# Mutating a minibinder against molybdopterin synthase

The site on the molybdopterin synthase catalytic subunit from Pseudomonadota posed a mixed chemical problem: aromatic and aliphatic side chains that could be buried lay among charged groups that need water or a polar partner.

Target sequence: MSVTVTDNDISPGDLATAFYASNPHGAVTTFTGFVRDFNSQGDVETLHLECYVEMAERVLNDLGAEARRRFDLKAWQIVHRFGSLSSETPIVFVATSADHRAEAFSACEFVMDTLKTDAPFWKREDSEGDGQWVTVAARDIDRRQRWDTKDLVS

Starting binder, 89 residues: DKDVDELVKFIKFFIRMWQRLPPQSKSHAKQLAKFYIDKFTTKEERKELKKEIKKMMKKYDDEALKFLKELLKFIEELEEEEEEEEEED

Co-folded model of the target and the binder:
């Protein structure tokens, strides 16, 4: 059960392999998020993720611990990159392990939905040398709020 | 206190980035700062954090000073809520 926040490249395949070796019980879910393709919205060349690492680590550790309590996880891992990333570079890896697949799937979704709004990462996209900050989308806010209501899928 | 020191560093980091943020990101960042104070501090730590915020208010002006005032007010509101809950017991 660990958090890594790094400005180094991450290797989701190696992370997944190590996670399986450590605790291969029941069901495991993995998720990898990538820098999106820039082609559909223009000429963005680089994504910049700014954060204060110590606060990000604390937020993500609390998030992993909450996921463990909510979904009775056997293990979890969150690895998140910051710094400058090119298109199609891995940004985030999440792994969750539980006795049954429903809990493993739900926990991974909970972690991703929550970290997109609650974690202290700010995105800036460069295009032709200019930077523009990316705001949190309304869809991300809506997905986060699902987990706070009694209307959560039960 | 390390938790207070980390929050002070986060607030300073945030102030440095402030002029480069669009309005929506500024609003989200203010909400995160309040959320982190509420979630990650004890009553004792919040008293120390108020002292540190008041020190920072002497060094900053304009939007940064306004932000610091909002955080101070939020901490005071948390203290009032805690006092009300204790009185209900």
């Amino acid at each position: 059960m660990s958090v890594t926040v790094t400005d180094n490249d991450i290797s989701p395949g190696d992370l997944a392999t190590a996670f399986y070796a450590s605790n291969p019980h029941g069901a495991v879910t993995t998720f990898t998020g990538f820098v999106r393709d820039f082609n559909s919205q223009g000429d963005v060349e680089t994504l910049h993720l700014e954060c204060y690492v110590e606060m990000a680590e604390r937020v993500l550790n609390d998030l992993g611990a909450e996921a463990r309590r909510r979904f009775d996880l056997k293990a979890w891992q969150i690895v998140h990159r910051f710094g400058s990333l090119s298109s199609e570079t891995p940004i985030v890896f999440v792994a969750t392990s539980a006795d049954h697949r429903a809990e493993a799937f739900s926990a991974c979704e909970f972690v991703m939905d929550t970290l997109k709004t609650d974690a202290p990462f700010w995105k800036r996209e460069d295009s032709e040398g200019d930077g523009q900050w990316v705001t949190v989308a309304a869809r991300d806010i809506d997905r986060r709020q699902r987990w706070d209501t009694k209307d959560l899928v039960s | 206190d390390k938790d207070v020191d980390e929050l002070v560093k986060f607030i300073k980091f945030f102030i440095r980035m402030w002029q480069r943020l669009p309005p929506q990101s500024k609003s989200h960042a203010k909400q995160l700062a309040k959320f982190y104070i509420d979630k990650f501090t004890t009553k004792e730590e919040r008293k120390e954090l108020k002292k540190e915020i008041k020190k920072m208010m002497k060094k900053y002006d304009d939007e940064a000073l306004k932000f610091l005032k909002e955080l101070l007010k939020f901490i005071e509101e948390l203290e009032e809520e805690e006092e009300e809950e204790e009185e209900e017991d």

All structures and binding changes were computed by a model, and none was measured. Each mutant was compared with the parent sequence, meaning the best design up to that point. Mutations always refer to the binder.

## F10Y, L32K and F35Y

Binder F10 lay against target Y52, M55 and W122, while L32 contacted target D118 and F35 grazed it. The predicted effect was strongly negative. No reliable binding mode emerged, leaving the responsible mutation unidentified.

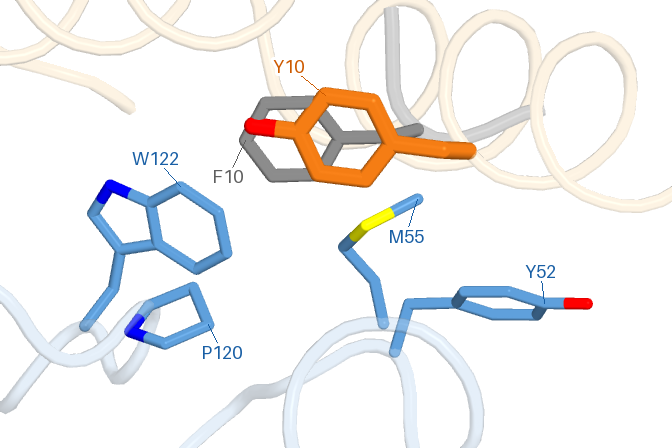
F10Y near target Y52, M55, P120 and W122, with the old side chain gray, the new one orange and target residues blue. Only one of the repeated predictions is pictured each time, with dashes for its possible hydrogen bonds; the text counts only contacts that most of the models share.

## F14R, S25P and F40W

F14 touched target W122, S25 brushed target V134 and T135, and F40 covered target R58, V59 and D62. This mutant also had a large negative predicted effect and could not be placed reliably. Charge at a nonpolar contact, a helical proline or added bulk could each have contributed.

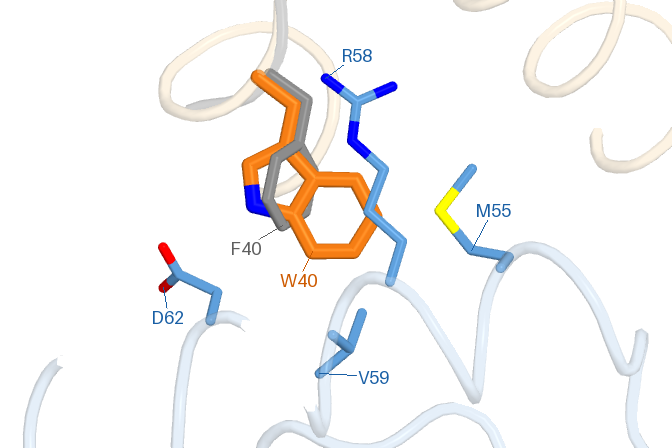
F40W, laid onto the parent pose, with target M55, R58, V59 and D62.

## D3S, L7R and F40W

D3 formed a salt bridge with target R58, L7 touched target M55, and F40 lay across target R58, V59 and D62. The predicted effect was again sharply negative, with no dependable complex. F40W recurred here but was never tested alone.

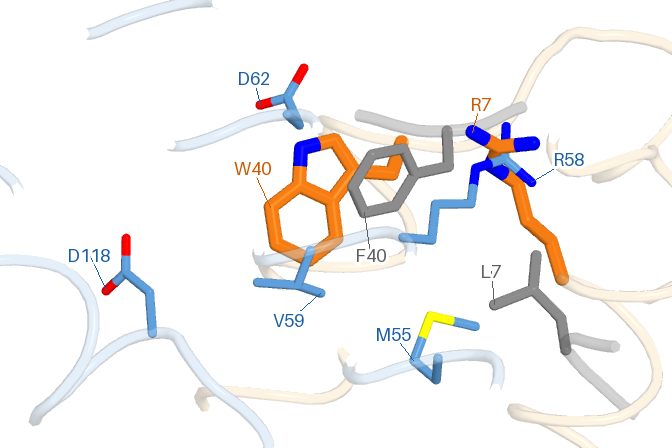
F40W and L7R, laid onto the parent pose, with target M55, R58, V59, D62 and D118.

## E6L

In the first helix, E6 formed a salt bridge with target R58 but sat near the like charge of target E54. The predicted effect was strongly positive, and the mutant became the parent sequence. Leucine contacted target Y52, E54, M55 and R58. Relieving repulsion and burying nonpolar surface probably outweighed the lost ion pair.

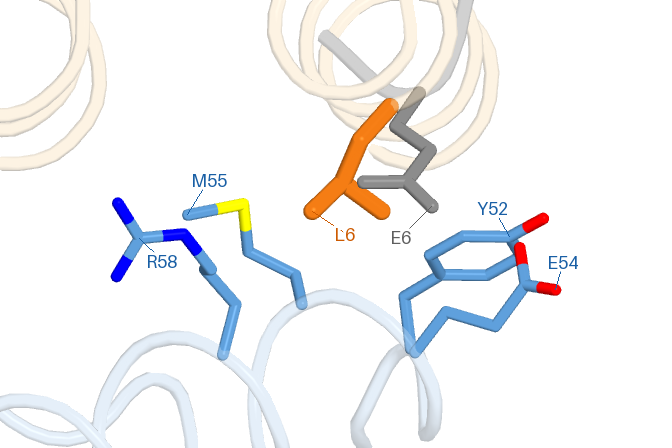
E6L with target Y52, E54, M55 and R58.

## R20H and L21F

R20 paired with target E50, approached the positive target R124 and made a backbone hydrogen bond to target W133, which L21 also touched. The predicted effect was neutral, so neither mutation was kept. H20 shed both charge interactions, and F21 additionally reached target W122; gains and losses may have cancelled.

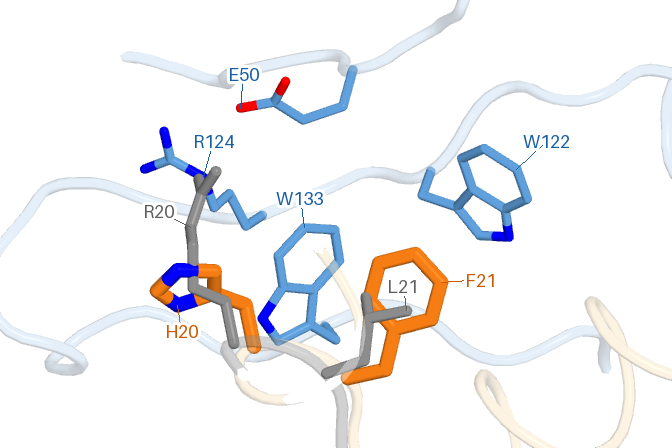
R20H and L21F with target E50, W122, R124 and W133.

## S25V

In the parent sequence, S25 only skimmed target W122 and W133. Predicted binding was essentially unchanged, and serine stayed. Valine met both rings more fully, but lost contacts elsewhere, including binder F40 with target M55, perhaps offset this.

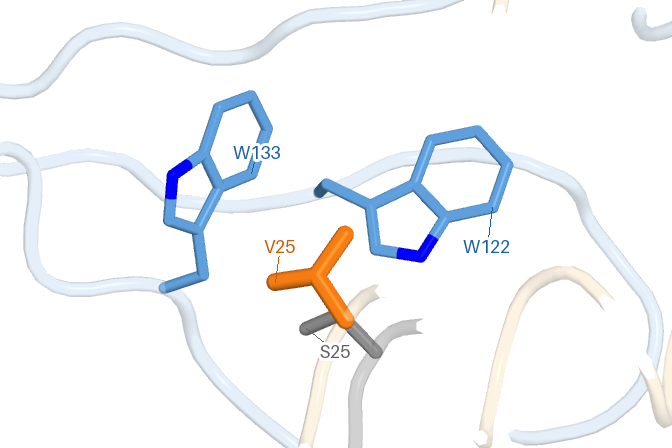
S25V with target W122 and W133.

## F13Y and F35Y

F13 rested on target C51 and Y52, and F35 on target D118. The pair had a negligible predicted effect and was dropped. Both rings kept their partners. Y35 added a hydrogen bond to target D118, possibly worth little more than the bonds to water it replaced.

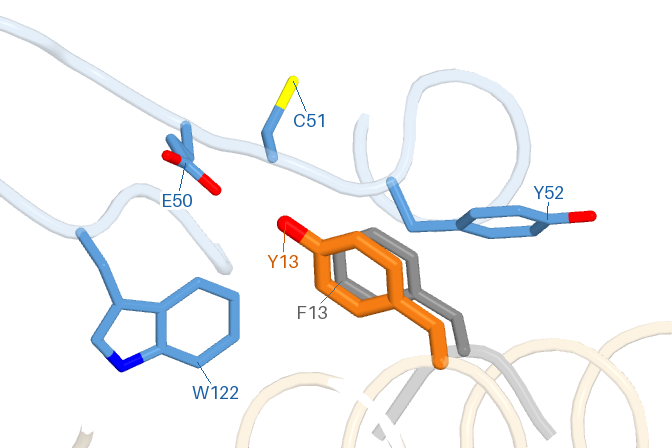
F13Y with target E50, C51, Y52 and W122.

## D3Q, H28W and Y36L

D3 paired with target R58. H28 and Y36 hydrogen-bonded to the backbone of target T117 and D118, respectively, and Y36 also covered target M55, V59 and P120. A large negative effect was predicted. The model found no trustworthy arrangement, perhaps because these polar anchors were all altered together.

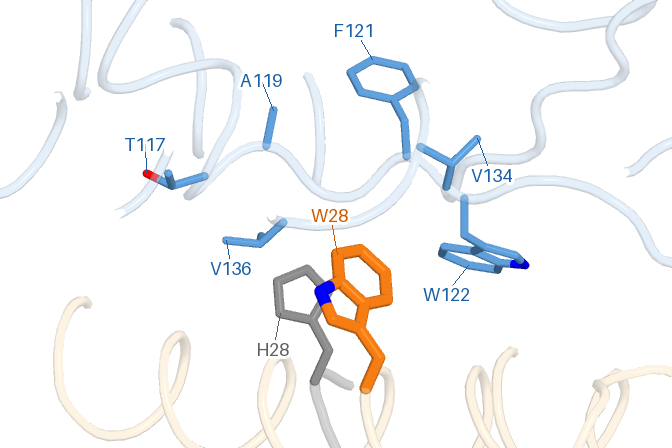
H28W with target T117, A119, F121, W122, V134 and V136.

## L21F, F35M and F67L

Loop residue L21 touched target W133 and F35 touched target D118, whereas F67, in the fourth helix, had no persistent target contact. The predicted effect was positive, and all three mutations entered the parent sequence. F21 spanned target W122 and W133, M35 kept its predecessor's contact, and L67 remained off the interface. Broader aromatic contact may have helped, although L21F had been neutral alongside R20H.

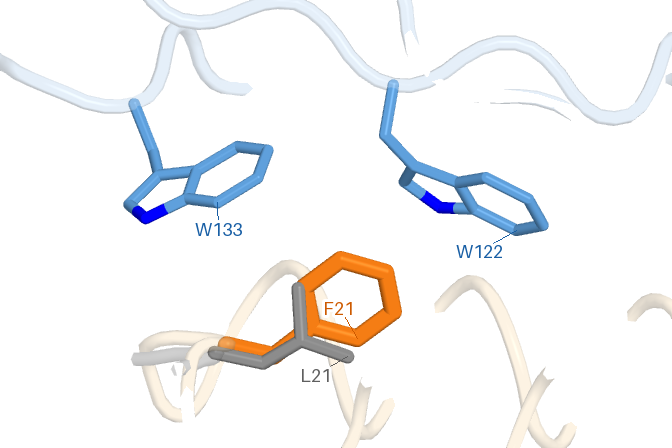
L21F with target W122 and W133.

## K9D

K9 leaned against target Y52. Reversing its charge made no appreciable predicted difference, and lysine was retained. Aspartate touched the same ring, suggesting that charge mattered little here.

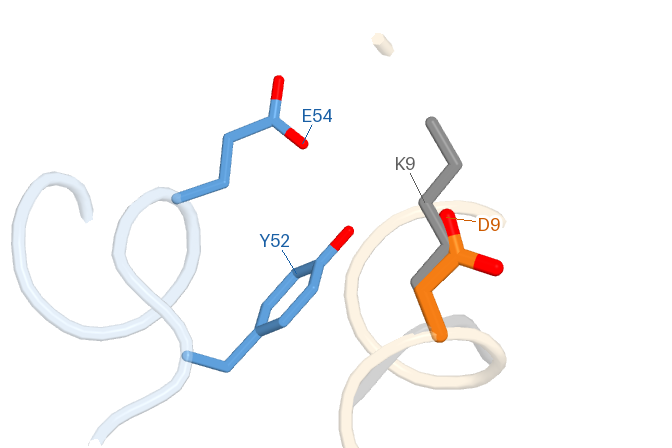
K9D with target Y52 and E54.

## K39Y

K39, in the second helix, formed a salt bridge with target D62. Its replacement had a negative predicted effect. Tyrosine scarcely reached the carboxylate, and binder F40 lost contact with target M55. A neutral ring apparently could not replace the ion pair.

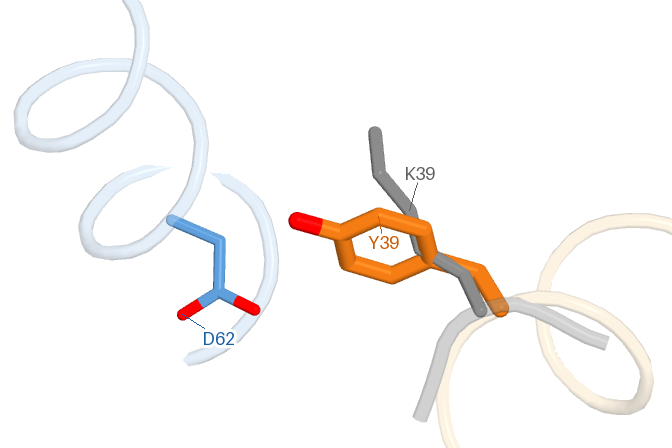
K39Y with target D62.

## F13H, Y36F and F40M

F13 contacted target C51 and Y52, Y36 bonded to the target D118 backbone, and F40 covered target M55, R58, V59 and D62. Together the mutations had a strongly negative predicted effect. H13 gained a hydrogen bond to target E50 but left target C51, F36 lacked the backbone bond, and M40 missed target V59 and D62. The K39 salt bridge also disappeared, so the cost was plausibly shared.

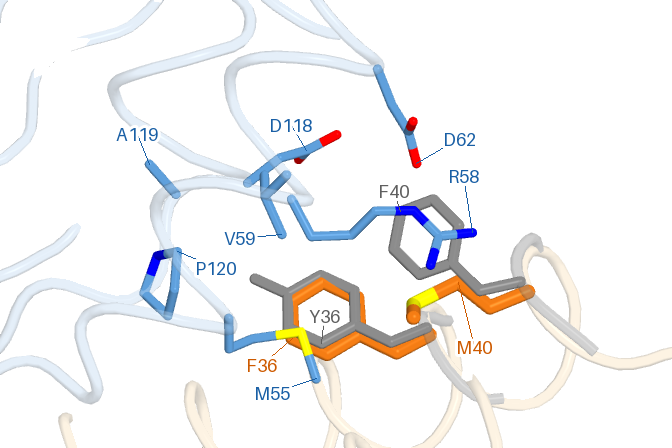
Y36F and F40M with target M55, R58, V59, D62, D118, A119 and P120.

## F40H

F40 spanned target M55, R58, V59 and D62. For this single mutation, the predicted effect was large and negative. Histidine hydrogen-bonded to target R58 and D62 but no longer touched target M55 or V59, and binder K39 lost its salt bridge. The new polar bonds apparently could not repay those losses.

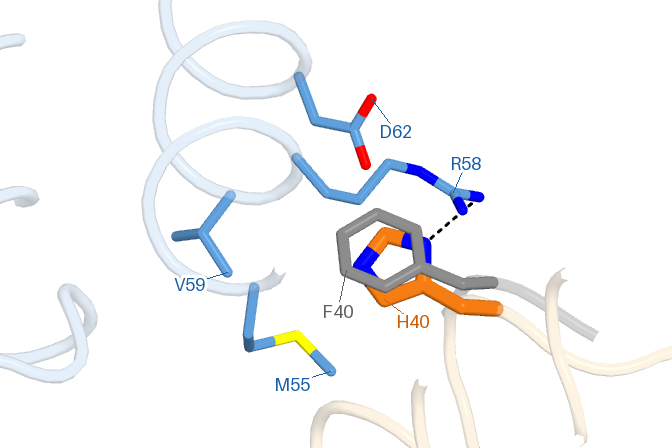
F40H with target M55, R58, V59 and D62.

## F10H and S25V

F10 now contacted target M55, P120 and W122, while S25 lightly touched target W122 and W133. The predicted effect was positive, and both mutations were carried forward. H10 lay against target Y52 and M55, and both V25 and binder H28 gained contact with target W122. The smaller ring may have let the helices settle differently. S25V alone had been neutral, but in an earlier parent sequence, so the credit remained uncertain.

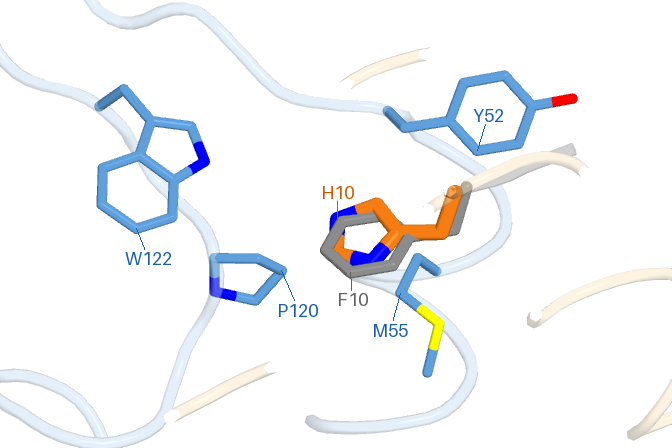
F10H with target Y52, M55, P120 and W122.

## F13M and L32V

F13 touched target C51, Y52 and W122, and L32 touched target D118 and W122. The model predicted a strongly negative effect. Both replacements lost target W122, and M13 also lost target C51. Binder D3 lost its salt bridge and L6 some contacts, suggesting that reduced bulk had shifted the first helix.

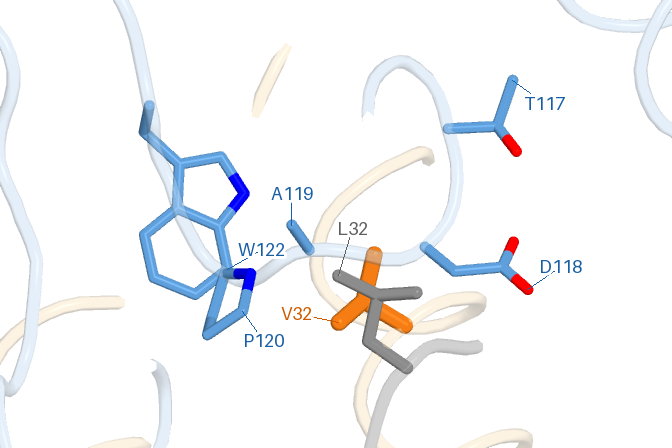
L32V with target T117, D118, A119, P120 and W122.

## L7M, F13I and Y36F

L7 contacted target M55, F13 contacted target C51, Y52 and W122, and Y36 bonded to the target D118 backbone. The predicted effect proved heavily negative, and no credible binding geometry was found. Removing the ring at position 13 and the hydroxyl at 36 may both have mattered.

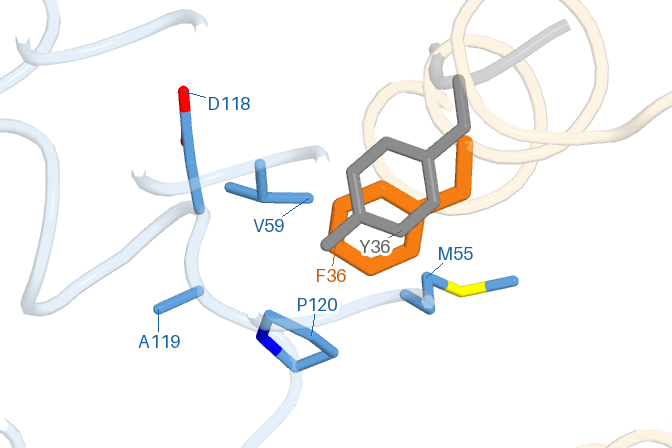
Y36F with target M55, V59, D118, A119 and P120.

## D3P and L6F

D3 paired with target R58, and L6 sat among target Y52, E54, M55 and R58. These mutations had a large negative predicted effect. P3 touched target E54 and M55, F6 moved toward target P120 and W122, and binder R20 lost its salt bridge to target E50. The lost charge or larger ring may have displaced the helix.

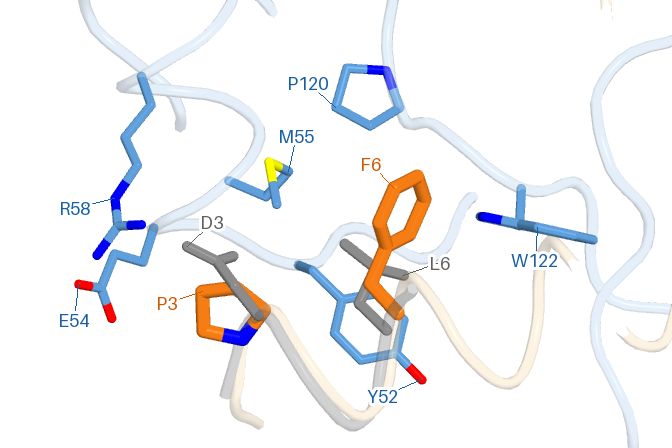
L6F and D3P with target Y52, E54, M55, R58, P120 and W122, the old binder laid onto the new pose.

## Final design and site preferences

The best design carried E6L, F10H, L21F, S25V, F35M and F67L. Its interface was confidently modelled, and its predicted binding far exceeded that of the starting binder.

Final sequence: DKDVDLLVKHIKFFIRMWQRFPPQVKSHAKQLAKMYIDKFTTKEERKELKKEIKKMMKKYDDEALKLLKELLKFIEELEEEEEEEEEED

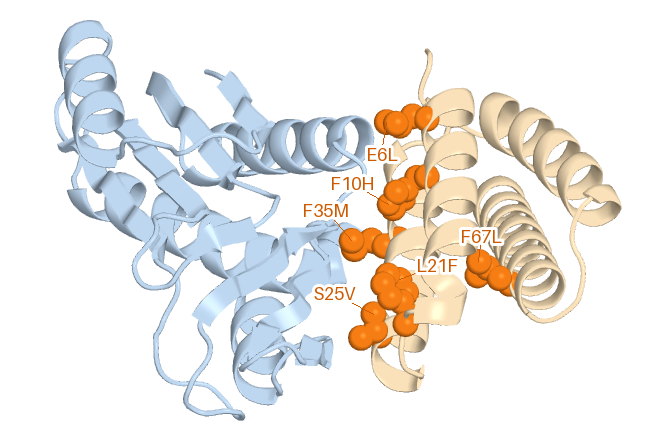
The final complex, with the target pale blue, the binder pale orange and side chains differing from the start as orange spheres.

Single mutations gave the clearest guidance. The predictions favored leucine at binder position 6 beside target E54 and M55, phenylalanine at 40 over target M55 and V59, and lysine at 39 opposite target D62.

Combined mutations gave weaker support for a large aromatic ring at 13, leucine at 32, tyrosine at 36 bonding to the target backbone, and aspartate at 3 facing target R58. Histidine at 10 and nonpolar residues at 21 and 25, near target W122, accompanied predicted gains, while positions 9 and 35 tolerated variation.

The predictions argued against placing an acid beside target E54, removing the charge facing target D62, or trading the nonpolar coverage of target M55 and V59 for hydrogen bonds.